# A two-helix minibinder against a bacterial thioredoxin

The target was a thiol-disulfide isomerase/thioredoxin from Bacteroidota: MKKLILITFLLASILTNAQSSNDDYAKSSVLKIGDSFPIFNYLDKDGKSHESSEFKGKVILINFFATWCGPCMIEMPLLEKEIWEPYKSNNNFKLISFGRDHSLNEINNFIKLKNFNFEICPDKGKLIYNQFATQYIPRNYLVDKNGKIIYISVGYSDEDFKILKGKIKSLL

The binder had 77 residues and began as: SLEDAMIRILQRMARAQEREFRRQLRKVYRWAERVRREDGSLSPDQQEYYDDEKERLERKIRKAQWNMRELKKLEKM

Predicted complex (target, then binder):
Amino acid sequence: MKKLILITFLLASILTNAQSSNDDYAKSSVLKIGDSFPIFNYLDKDGKSHESSEFKGKVILINFFATWCGPCMIEMPLLEKEIWEPYKSNNNFKLISFGRDHSLNEINNFIKLKNFNFEICPDKGKLIYNQFATQYIPRNYLVDKNGKIIYISVGYSDEDFKILKGKIKSLL
Amino acid sequence: SLEDAMIRILQRMARAQEREFRRQLRKVYRWAERVRREDGSLSPDQQEYYDDEKERLERKIRKAQWNMRELKKLEKM
């Protein structure tokens, strides 16, 4: 009995250690599931200023990356193929990626090099990123049509990406 | 026994976890070596990313090692 209880405990310890979502990821998110999507200003790739209130009423996927981040470079082609392409003509959906601490020039060079077709914007100084998180990339924040954050992923895993796709489909 | 079989399965899982996290940590080290400037530095944001990933992965490795040590104790009971 005591040995079996300890075996069950160690199974739980092993399983929690395997989870991609863990205490470090949760502690690093400034915004939580259930929080309202923030109002912020941002620059598009052409340097034109916008406000996030432009997305009001839509299902919104906010992505944070850096051009030098290996897991980010695995995720971004999948964002284009499996999320942006299916939903790009849906007026109720918005996908936007922010390059953590990247200048406008760095973002434009990246877009030219990679030829991604979804919206990718600078975030020099982490001014937008810091409203969402303190550590780790890539990050995804999924916002429902009522402006509430309903799903967050940190880092890249196939499992988390599958969950993200399913939640977007269910909202649209 | 059933308990012995369960312990051996958990030992295989813990070893596989340690191997996977060490592989990920080696990827972080190799990435850092590829992008370091001539003076050996990373940019402030790259350094933060490196430190964060290293600390996270080292913690996961230590947890896998601890689980293996506890499983070895149970095997002797």

Every structure and outcome here was predicted by computer, and none was verified in the laboratory.

The site had three parts. The target's greasy N-terminal helix presented I7, L10 and I14 to both binder helices, with polar N17 near its end. Next came a patch formed by target D24, Y25, Q135 and Y136, facing the binder's second helix. Beyond it lay target W68 and the positively charged R100 and K126. Each trial altered the working design, meaning the best one so far.

## The target's loops and helix end

The first trial, D52N+M77D, came out behind in the prediction. In the binder's second helix, N52 kept the hydrogen bond to target Q135 but lost contact with Y136. Binder residue 77, at the tail, only grazed target K3 either way. Both replacements changed charge, and either could have been responsible.

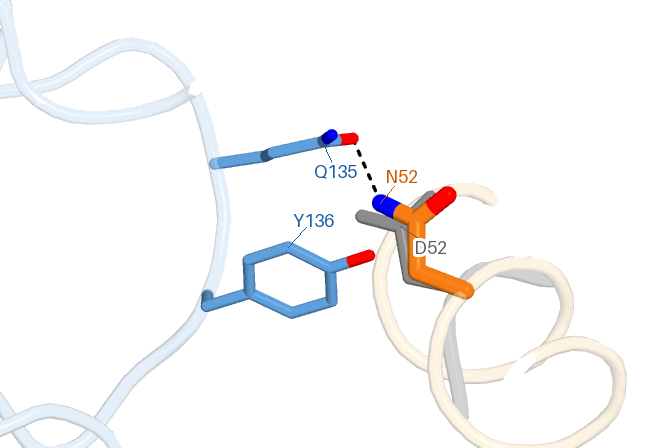
D52N beside target Q135 and Y136, with the old side chain in gray, the new one in orange and target residues in blue. Throughout, dashed lines are the polar contacts of just the one model drawn; the text counts only contacts that most of the models share.

With L2M+Q17S, both in the first helix, computed binding went up. Binder position 2 had no lasting contact before or after. Serine gave up glutamine's hydrogen bonds to target N17 and the I14 backbone, merely brushing A18. However, binder A14 now met target I14, and binder K60 reached target Q19 and N22. Perhaps the shorter side chain let the helices settle closer. Both replacements entered the working design.

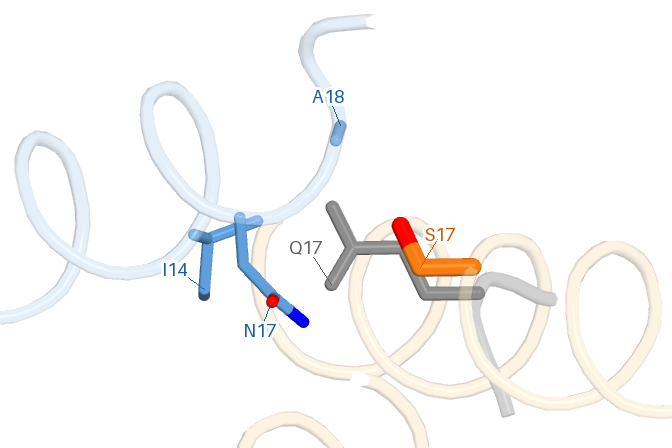
Q17S with target I14, N17 and A18.

E3D+D45R left computed binding about level, and neither was kept. Binder residue 3 still rested against target K3 and I7. In the second helix, R45 traded aspartate's salt bridges with target R100 and K126 for one with E106 and a hydrogen bond to the D101 backbone. This surface apparently offered partners for either charge.

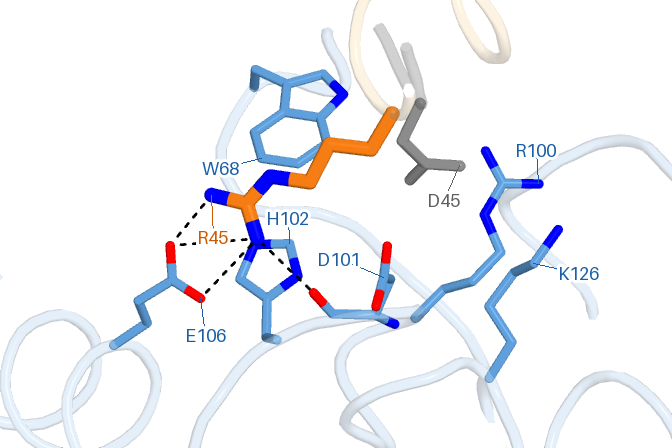
D45R among target W68, R100, D101, H102, E106 and K126.

F21Y+M77F roughly tied with the working design, which stayed in place. Where first-helix F21 had leaned on target N17, tyrosine hydrogen-bonded to the backbone of target N17 and A18. The binder's tail kept target K3 but lost L6, and binder R56 lost a hydrogen bond to target Y25. Gains and losses may have cancelled.

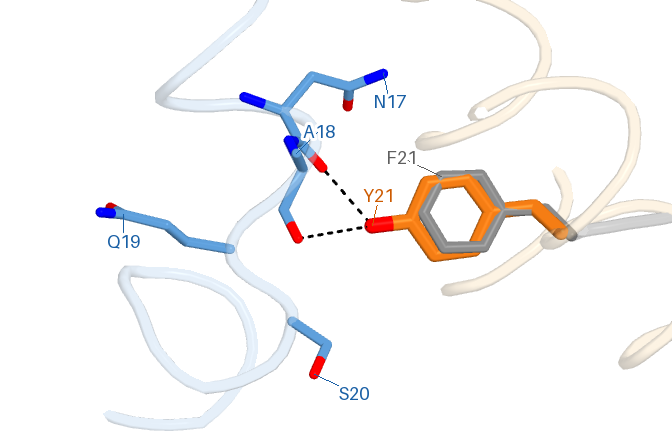
F21Y beside target N17, A18, Q19 and S20.

## Along the binder's second helix

R56K+A64I sent computed binding sharply down and was discarded. Binder R56 had lain against target D24, Y25 and Y136, hydrogen-bonding to Y25, whereas lysine touched only S21. Lysine kept the charge but lacked the flat guanidinium group that suits aromatic rings. Meanwhile, the bulkier binder I64 reached target I14 and binder A14 lost it, so crowding may also have contributed.

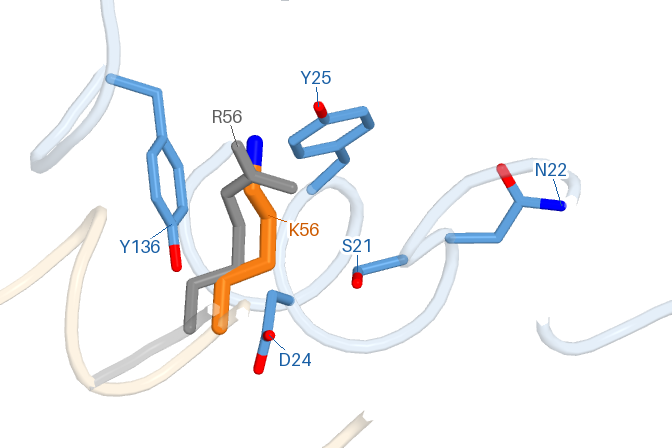
R56K with target S21, N22, D24, Y25 and Y136.

E70D+L74R, near the end of the helix, also came out far behind in the prediction. Binder D70 still met target L10. But where leucine 74 had covered target L6, I7 and L10, arginine retained only L6, and binder W66 lost target F9 and L10. A charged side chain was probably a poor match for this oily surface.

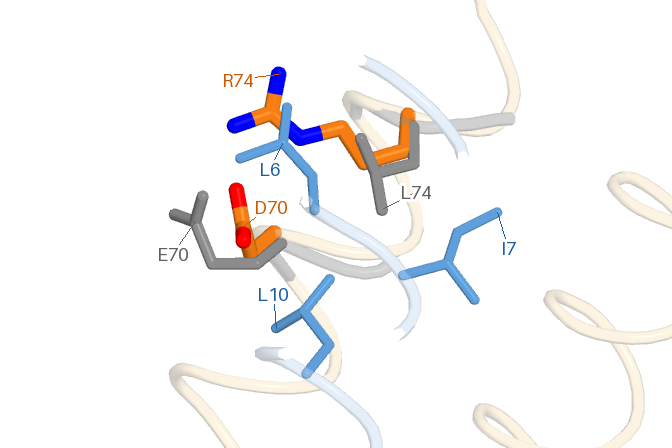
L74R and E70D facing target L6, I7 and L10.

With D4R+R59H, computed binding went down, and the working design stood. Binder position 4, in the first helix, went from a faint touch on target K3 to nothing stable. Binder R59 had formed a salt bridge with target D24, which the shorter, mostly neutral histidine scarcely reached. That lost pairing was the likelier cause.

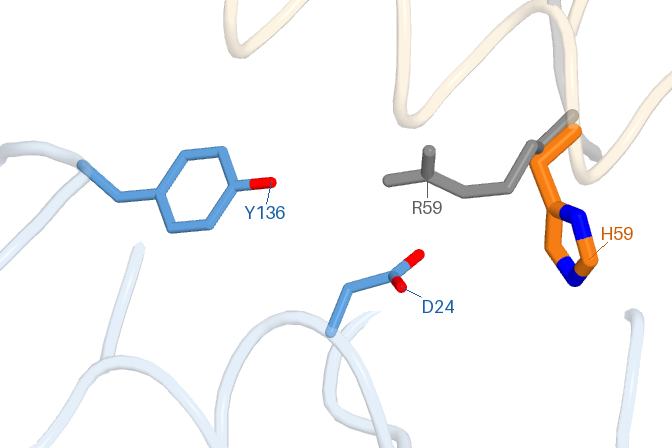
R59H near target D24 and Y136.

R56K+L71Y fell far behind in the prediction and was dropped. Beforehand, binder R56 had engaged target D24, Y25 and Y136, and binder L71 had touched target L10. Afterward, the binder could not be placed reliably, leaving no contacts to interpret. Lysine 56 had now featured in two large losses, though never alone.

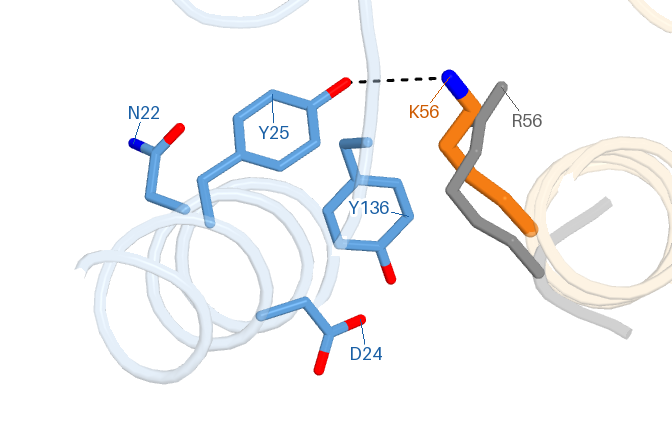
R56K with target N22, D24, Y25 and Y136.

## Around target W68 and I14

D39Q+Q46I came out ahead in the prediction and became the working design. Binder residue 39, in the first helix, made no sustained contact in either form. Isoleucine 46 sat against target W68, as glutamine had, while binder D45 lost its contact with that ring. The contacts did not explain the gain.

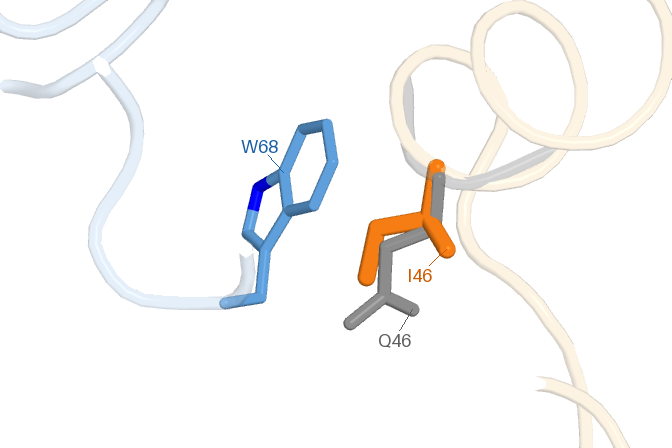
Q46I beside target W68.

Computed binding went down steeply with L10M+R59F, so both were set aside. In the first helix, methionine kept leucine's contacts with target L10, L11 and I14 and added I7, although binder M6 lost target L4 and binder A14 lost target I14. Phenylalanine 59 found no regular partner. Binder K60 took over the salt bridge to target D24, but that may have been an inadequate substitute for arginine's.

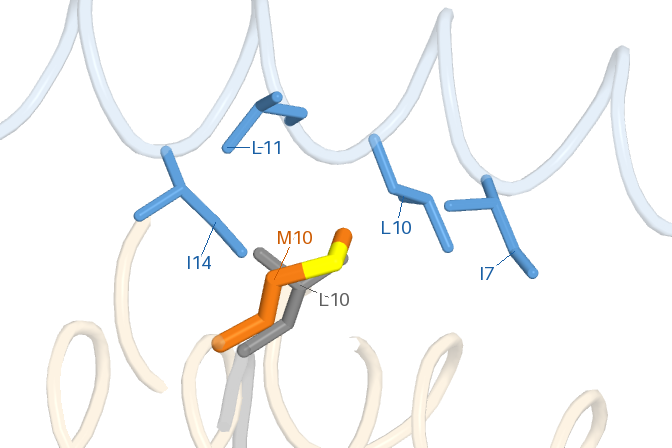
L10M among target I7, L10, L11 and I14.

F21I+E48Y likewise finished far behind the working design in the prediction. Binder F21 had rested on target N17 and A18, while isoleucine only skimmed N17. Uncharged tyrosine 48 forfeited the salt bridge to target K126. Binder D45 also lost target R100, and binder W31 moved from target W68 to P71, suggesting that this whole end had shifted.

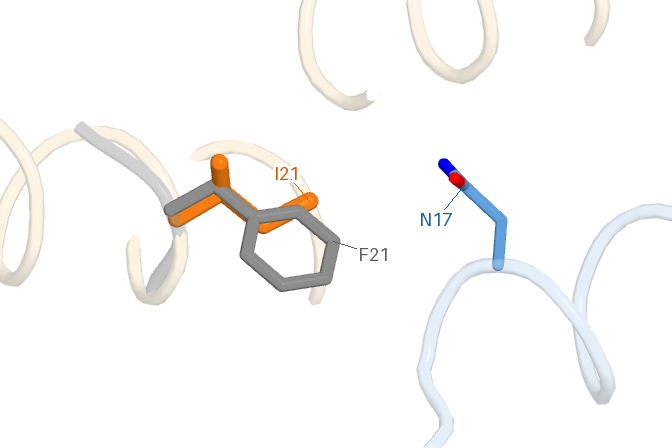
F21I near target N17, with the old binder superimposed on the new pose.

For S17N+I46Q, computed binding went up, and both were carried forward. Serine had hardly reached target A18, but asparagine nestled against it and hydrogen-bonded to the target I14 backbone. It may have offered the original glutamine's backbone bond with less bulk. Binder position 46 returned to glutamine, still against target W68, so isoleucine was evidently not essential there.

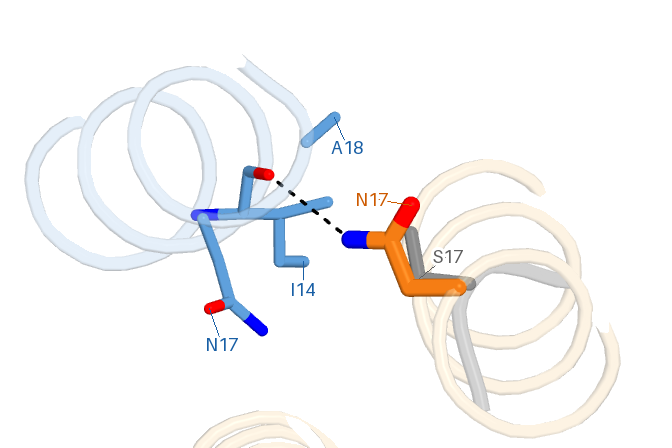
S17N with target I14, N17 and A18.

## Target N17 and its surroundings

N17R+R56L came out behind in the prediction and was not retained. Arginine 17 touched target A18 but lost the hydrogen bond to the I14 backbone, and binder M13 lost target L15. Leucine 56 still contacted target Y25 and Y136. Excess length at binder position 17, or the missing charge at 56, could have explained the decline.

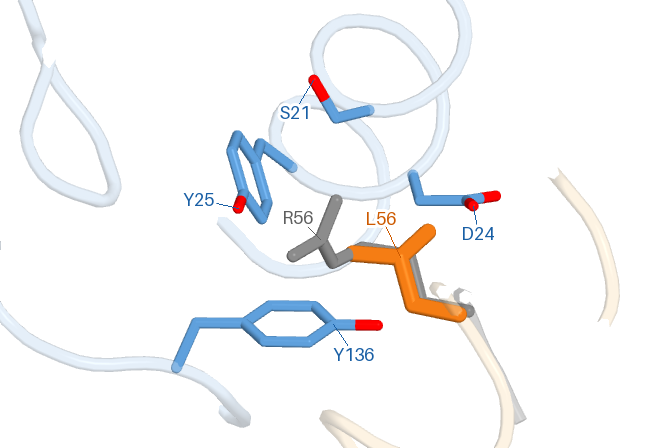
R56L with target S21, D24, Y25 and Y136.

M6L+K63M made little difference to computed binding, leaving the working design unchanged. First-helix leucine 6 kept target I7 but lost L4. Methionine 63, in the second helix, lay against target N17 as lysine had, hinting that a long, flexible chain mattered more than charge.

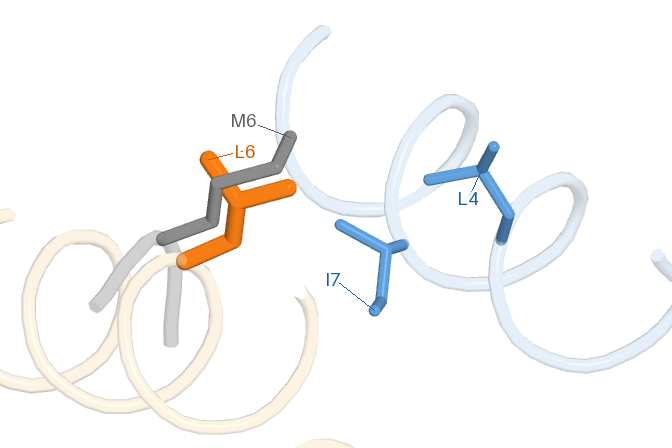
M6L beside target L4 and I7.

Q46T+K63V took computed binding far down and was rejected. Threonine 46 stayed against target W68 and added a hydrogen bond to it, while valine 63 still touched target N17. These contacts offered no explanation. Both new residues branched at the beta carbon, a shape helices generally disfavor, so the second helix may have suffered.

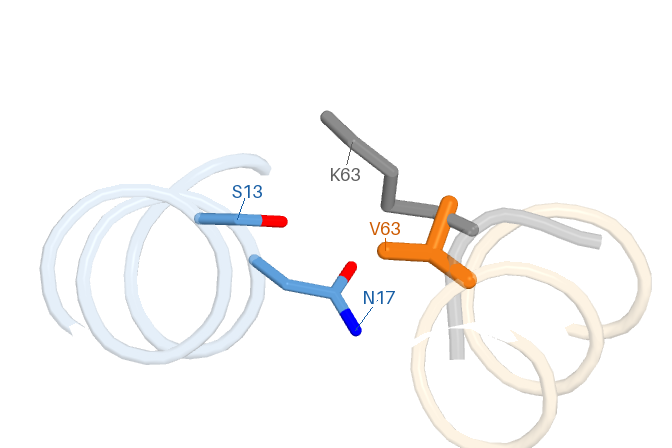
K63V with target S13 and N17.

## The whole interface

The best design overall emerged from the S17N+I46Q trial: SMEDAMIRILQRMARANEREFRRQLRKVYRWAERVRREQGSLSPDQQEYYDDEKERLERKIRKAQWNMRELKKLEKM

It differed from the start by L2M+Q17N+D39Q and came out far ahead of it in the prediction, with a confidently modelled interface. Of these positions, only 17 made steady contact with the target, and no replacement had been tested alone.

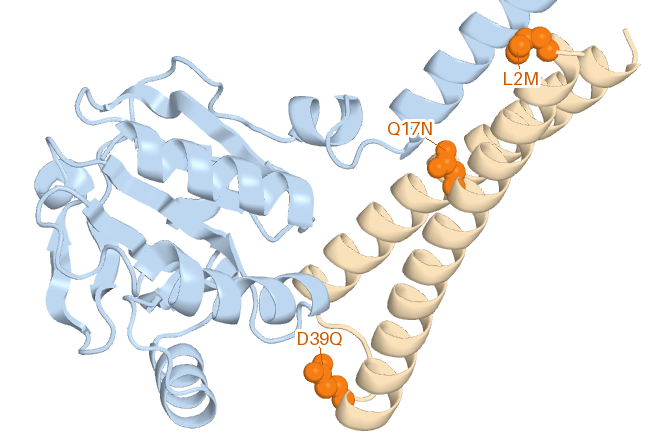
The final complex, with the target in pale blue, the binder in pale orange and side chains differing from the start as orange spheres.

So what did this target want? Along its N-terminal helix, the predictions favored a hydrophobic binder face, including L10, A14, W66, L71 and L74. Near that helix's end, they favored a compact polar residue at binder position 17, an aromatic ring at 21 and a long, unbranched chain at 63. Further along, they favored binder R56 against the target's tyrosines, binder R59 paired with target D24, binder W31 and Y49 on target W68, and binder E48 paired with target K126.

The predictions argued against charge at binder position 74, lysine at 56, removal of the salt bridges at 48 and 59, and beta-branched residues at 46 and 63 together. Each of those warnings, however, rested on paired replacements and remained an inference.